Engineer: A lone histidine is the only aromatic residue in this helical, largely polar site. The target is a DUF1542 domain-containing protein from Limosilactobacillus reuteri, possibly a single domain of it, and the binder is an antibody Fv.

Target sequence: DAKKADDVKTAQTNGETAINNIQVPATSATKEAAKTAIDQAAQKKNEAIDNSKLTDEEKAGLHQQVSDEVTKAKA

Starting design: VH: EVQLVESGGGLVKPGGSLKLSCAASGFTLSDYSMSWVRQTPEKRLEWVAMIGIVEDQKYYPDSVKGRFTISRDNAKNTLYLQMSSLRSEDTAMYYCARMDFNYTFDYWGQGTLVTVSS VL: DIQMTQSPASQSASLGESVTITCLASQTISYYLAWYQQKPGKSPQLLIYAASELADGVPSRFSGSGSGTKFSFKISSLQAEDFVSYYCQQYFRRPWTFGGGTKLEIK

Backbone model:
């Protein structure tokens, strides 16, 4: 369904934008806050993916992309 | 340090109700998806409820849907499980658990025992 | 629902030995498999996620492998504190489901 594909793309884009807007922290305490913010953005994106009507295989692929983005953002 | 402390368990007759509480400390409860997971007397682990961070969306397996309600009070940093129409198979140790973004359970409380018996 | 079949249900071993525990999923779960340790009277504790990634602070004698439907969990050089129970959990799709558990006992 075209609407369902658009919903997934929109959720994916919103999650990616939120992750990309997180600033690199200057201190150890600020680093922990940034890691928490990255995890929250990833959780929101994964919830949007889970609530879509995509197949299990499509969802698994998108969850892997979120996991890769989290790793990159925390590096 | 992250801590989760459950309370509210006890002995209840079939058909009865109980409300469990889970007091969280060391983190802001509303920042994380949270679950209740139970362990039966046979030591089997069963997930029974999840509350998400997007609009507190709630999820349940079919075995408890319509009978259990997960909720949280962010001002009190406390998670709840309202259980109704309890059955003997609901007898278990009930744990609250914090979820990471991958839906694994990274922190668990000590549990509160619910016994459903005549 | 995705059923997780964990074997063996119990296993005896001696200090310093290695053991392997298996979980089989009723359908593919990709790499979305976690392993938990549970000491008597305590709640479960996450050891491994994504089939093979050690959680923070977990000793390197613990390892996991597998993908799709078959997963293995190995403890090398068994220590006294390792003789407790272990559970796998799939997190590919709700409802999240666990294996039946493995109790590891000292010979």

Analyst: Every structure and binding effect here is a computational prediction, with no experimental measurement behind it. Numbering runs sequentially along each chain. Binder residues carry VH or VL, and unprefixed residues are the target's. Each design builds on the template, the best so far. Initially that is the starting Fv, which has no reliable predicted placement on the target.

Engineer: Do VH G52S and F101I strengthen or weaken the complex?

Analyst: Neither, by prediction, so the template stays. With a hydroxyl added in CDR-H2 and a branched side chain replacing a CDR-H3 ring, the placement remains too uncertain to read contacts from.

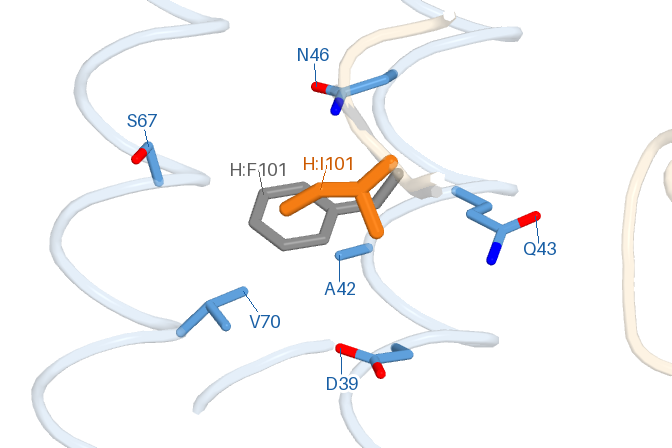
VH F101I near target Ala42, Gln43, Ser67 and Val70, with the old side chain gray, the new one orange and target residues blue. Only one of the repeated predictions is pictured each time, with dashes for its possible hydrogen bonds; the description keeps to bonds found in a majority of the models.

Engineer: What's the binding verdict on VH D31G and S33Y with VL Y32H?

Analyst: Indifferent: no real predicted difference, and none is kept. CDR-H1 loses a charge and gains a ring, and CDR-L1 gets a smaller ring, but no dependable binding mode appears.

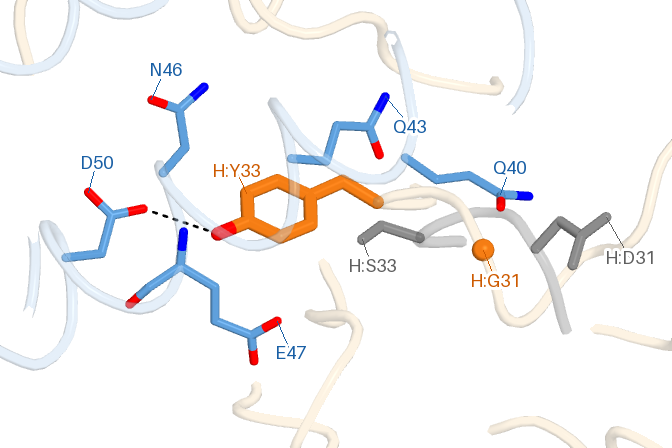
VH S33Y and D31G with target Gln40, Gln43, Asn46, Glu47 and Asp50.

Engineer: What would you expect from VH G52Y and Y103H with VL Q27H?

Analyst: Expect roughly unchanged binding. These aromatic substitutions in CDR-H2, H3 and L1 leave the docking unresolved, and the starting Fv remains the template.

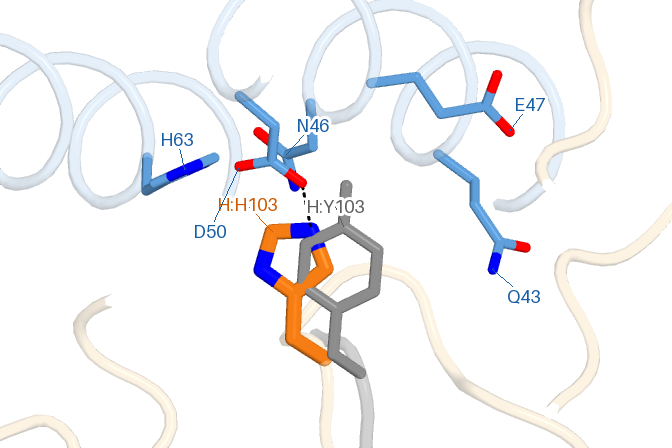
VH Y103H with target Asn46, Glu47, Asp50 and His63.

Engineer: Claim: VH I53L with VL Y31F and R93K binds better than the template. Agree or disagree?

Analyst: Agree, it is predicted to bind better and becomes the template. A credible pose now emerges. VH Leu53 in CDR-H2 rests against Gln40, Gln43 and Lys44, with a backbone hydrogen bond to Glu47. VL Phe31 lies on Gln64, and VL Lys93 in CDR-L3 forms a salt bridge with Asp56. Long polar side chains have carbon stems that plausibly suit leucine and phenylalanine, though no single change can take the credit.

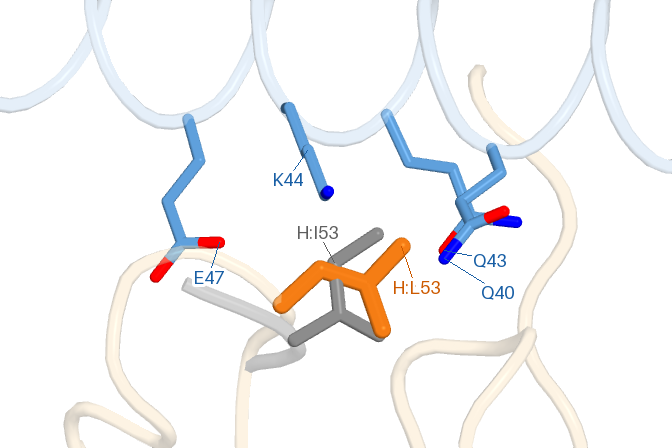
VH I53L with target Gln40, Gln43, Lys44 and Glu47.

Engineer: Is the design with VH Q57R and F101Y worth pursuing for binding?

Analyst: Yes, modelled binding improves, and both carry forward. VH Tyr101 keeps phenylalanine's packing against Ala42, Gln43, Ser67 and Val70 and its backbone hydrogen bond to Asn46, while adding a hydrogen bond to Ser67. A ring with a polar tip seems to suit this mixed patch. VH Arg57 only grazes Glu47, as the glutamine does, and now Asn51, but its charge could also help.

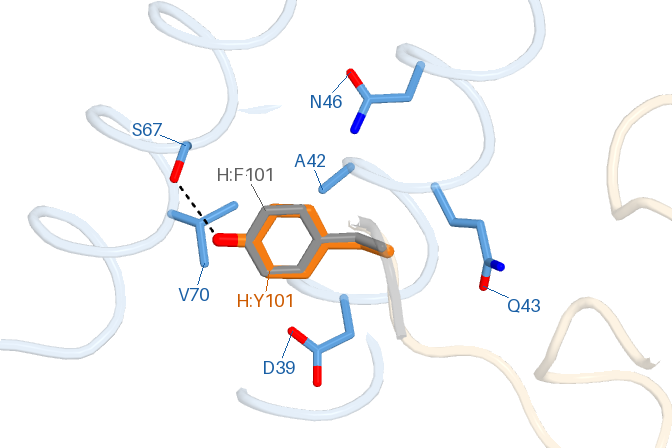
VH F101Y with target Ala42, Gln43, Asn46, Ser67 and Val70.

Engineer: Do VH D31F and D100E strengthen or weaken the complex?

Analyst: They weaken it greatly in the prediction and are dropped. The Fv no longer has a reliable placement. In the template, VH Asp31 sits against Thr36 and hydrogen-bonds to Gln40, a bond phenylalanine's side chain cannot make. VH Asp100 only brushes Gln43, but lengthening it might disturb CDR-H3. Either change could be responsible.

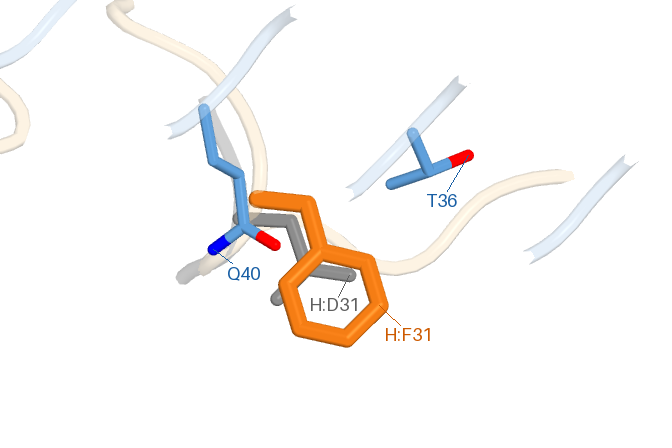
VH D31F laid onto the template's pose, with target Thr36 and Gln40.

Engineer: What's the verdict on VH V54K, M99Y and Y101S?

Analyst: Unfavorable: much weaker predicted binding, so the template stands. With the pose uncertain again, I can only infer from the old contacts. Serine removes the VH Tyr101 ring spanning Ala42 to Val70. Lysine puts a positive charge where VH Val54 meets Lys44 and Glu47, and tyrosine adds bulk where VH Met99 just reaches Gln43.

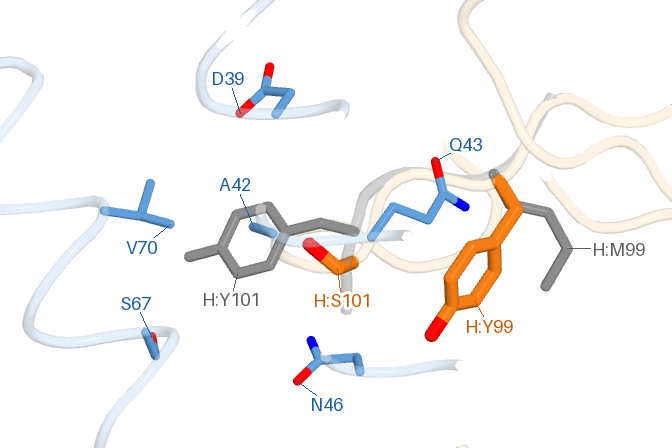
VH Y101S and M99Y laid onto the template's pose, with target Ala42, Gln43, Ser67 and Val70.

Engineer: What would you expect from VH Y59G and D100T?

Analyst: Expect weaker binding, likely, and neither is kept. VH Tyr59 in CDR-H2 hydrogen-bonds to Glu47 and Asn51, whereas glycine makes no lasting contact. VL Arg94 also loses its bond to Asn51. New contacts appear, including a VH Thr100 backbone hydrogen bond to Gln43 and a VH Ser33 bond to Glu47, but they apparently don't compensate.

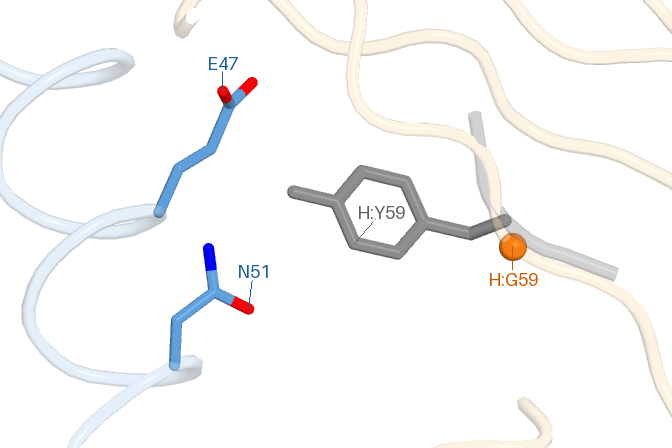
VH Y59G with target Glu47 and Asn51.

Engineer: Claim: VH Y103F with VL Y32M beats the template. Agree or disagree?

Analyst: Agree, computed binding is better, and this is the new template. VH Phe103 gives up tyrosine's hydrogen bonds to Asp50 and the backbone of Asn46 and Glu47, and simply rests on the latter two. VL Met32 keeps contact with His63 but loses bonds to the backbone of Ala60 and Gln64. These losses don't explain the gain. Perhaps burying those hydroxyls costs more in lost hydration than their bonds repay.

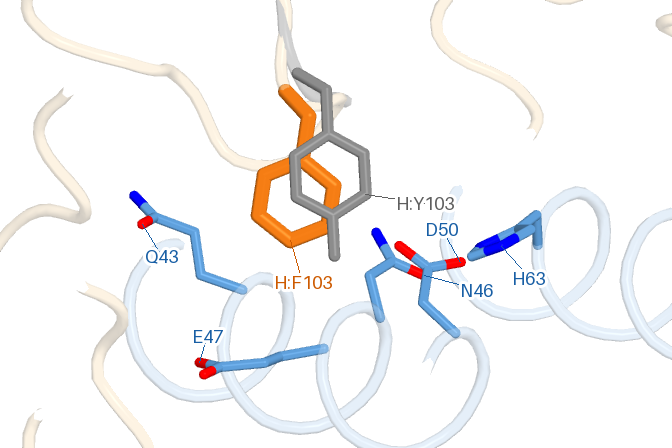
VH Y103F with target Asn46, Glu47, Asp50 and His63.

Engineer: Are VH V54I and D106A with VL W96Y worth pursuing?

Analyst: Yes, predicted binding is stronger, and all three join the template. VH Ile54 retains valine's contacts with Lys44 and Glu47, and the larger side chain also reaches Ala48, a plausible packing gain. VH residue 106 has no persistent contact either way, and VL residue 96 still only skims Asp50. Nearby, VH Asn102 engages Gln43 and Asn46 while VH Ser33 loses its bonds to Gln43, so loop adjustments may matter too.

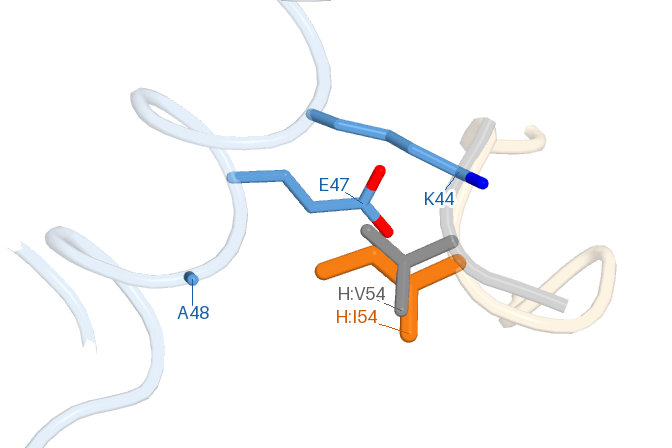
VH V54I with target Lys44, Glu47 and Ala48.

Engineer: Do VH L53V and D100E with VL Y96N strengthen or weaken the complex?

Analyst: They are predicted to weaken it sharply and are discarded. No trustworthy pose remains. Valine may be too short to reproduce VH Leu53's packing against Gln43 and Lys44, and VL Asn96 removes a ring near Asp50. VH D100E has now accompanied two losses of the pose, though never alone.

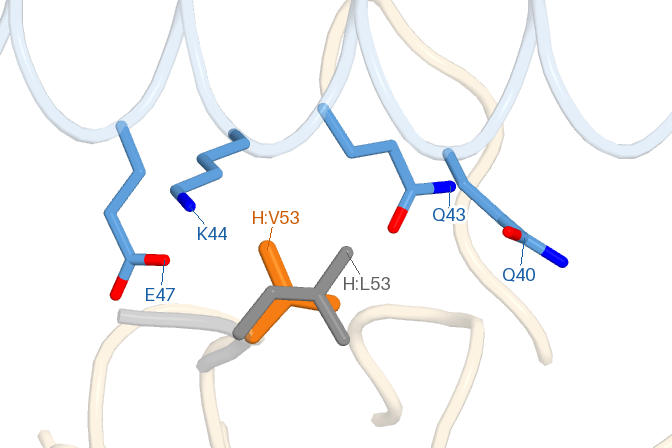
VH L53V laid onto the template's pose, with target Gln40, Gln43, Lys44 and Glu47.

Engineer: What's the binding verdict on VH S33R and F103G?

Analyst: Indifferent: about equal by prediction, so the template holds. Glycine forfeits VH Phe103's packing against Gln43, Asn46 and Glu47. However, VH Arg33 lies against Gln43 with a backbone hydrogen bond, where serine makes only glancing contact, and VH Tyr101 gains contacts with Asp39, Ala42 and Asn46. Gains and losses may cancel.

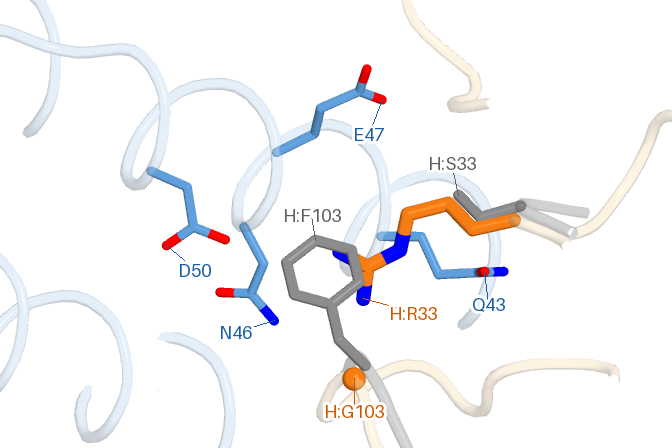
VH S33R and F103G with target Gln43, Asn46, Glu47 and Asp50.

Engineer: What would you expect from VH Y59R and D100T?

Analyst: Expect weaker binding, probably, so neither carries forward. VH Arg59 keeps a hydrogen bond to Asn51 but loses tyrosine's bond to Glu47 and its packing on both. Despite the opposite charges, no salt bridge forms with Glu47. VH Thr100 only brushes Gln43. The ring looks valuable, but both of its replacements come with VH D100T, which could also be the cause.

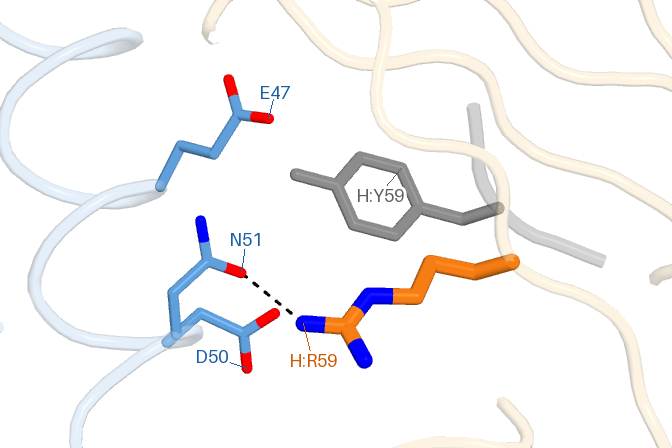
VH Y59R with target Glu47, Asp50 and Asn51.

Engineer: Claim: VH G52A and F103Y make a better binder. Agree or disagree?

Analyst: Disagree; modelled binding is worse, and the template stays. VH Tyr103 regains a hydrogen bond to Asp50 but loses phenylalanine's packing against Gln43, Asn46 and Glu47. VH Ala52, like glycine, hardly meets Glu47, yet VH Ile54 and VH Tyr59 both lose packing. The added methyl might shift CDR-H2, or the hydroxyl might reposition the Fv.

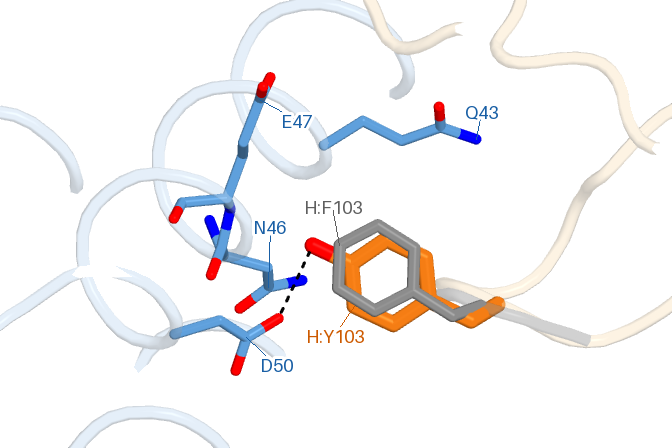
VH F103Y with target Gln43, Asn46, Glu47 and Asp50.

Engineer: Is VH D100N with VL E53T and F92L worth pursuing?

Analyst: Yes, it is predicted to bind better, and all three are kept. VH Asn100 gains a faint contact with Gln43, while VL residue 53 in CDR-L2 has no stable contact before or after. VL Leu92 stays against Asp56 but loses phenylalanine's reach to Ala60. VH Ser33 regains its bonds to Gln43 as VH Asn102 lets go. The contacts offer no clear explanation, though removing two negative charges may help against an acidic site.

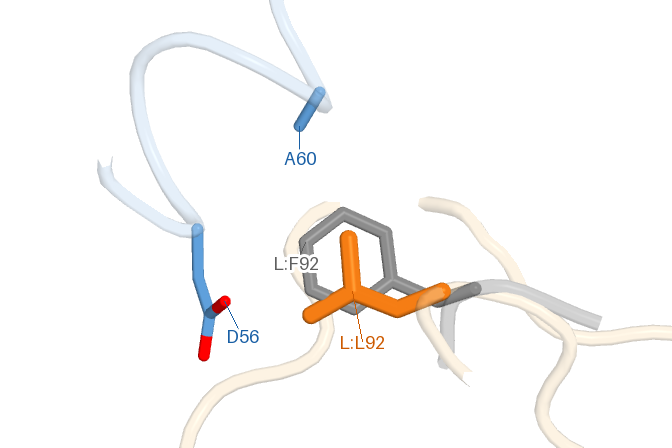
VL F92L with target Asp56 and Ala60.

Engineer: Which design is best overall?

Analyst: That one. Its modelled interface is confident, and its predicted binding is far better than the start's. It carries VH I53L, V54I, Q57R, D100N, F101Y, Y103F and D106A, with VL Y31F, Y32M, E53T, F92L, R93K and W96Y.

Final design: VH: EVQLVESGGGLVKPGGSLKLSCAASGFTLSDYSMSWVRQTPEKRLEWVAMIGLIEDRKYYPDSVKGRFTISRDNAKNTLYLQMSSLRSEDTAMYYCARMNYNFTFAYWGQGTLVTVSS VL: DIQMTQSPASQSASLGESVTITCLASQTISFMLAWYQQKPGKSPQLLIYAASTLADGVPSRFSGSGSGTKFSFKISSLQAEDFVSYYCQQYLKRPYTFGGGTKLEIK

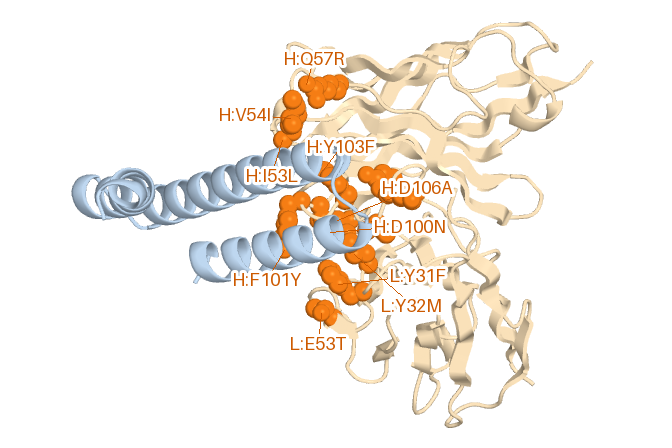
The whole final complex, with the target pale blue, the binder pale orange and side chains that differ from the start as orange spheres.

Engineer: So what does this target want from a binder?

Analyst: The predictions favor nonpolar side chains laid along its polar helices, supported by selected hydrogen bonds. VH Leu53 and VH Ile54 cover the face from Gln40 to Ala48, while VH Phe103 rests on Asn46 and Glu47. VL Phe31 and VL Met32 cover Ala60, His63 and Gln64. Tyrosine is favored at VH 59, bonding to Glu47 and Asn51, and at VH 101, bonding to Ser67 beside Val70. The other polar links are VH Asp31 to Gln40, VH Ser33 to Gln43, VL Lys93 to Asp56 and VL Arg94 to Asn51.

They disfavor removing the rings at VH 59 or 101, shortening VH Leu53, placing phenylalanine at VH 31, or pairing VH Ala52 with VH Tyr103. At VH 100, asparagine accompanies a gain, while glutamate and threonine accompany losses. Every change comes in a group, so each of these preferences remains an inference.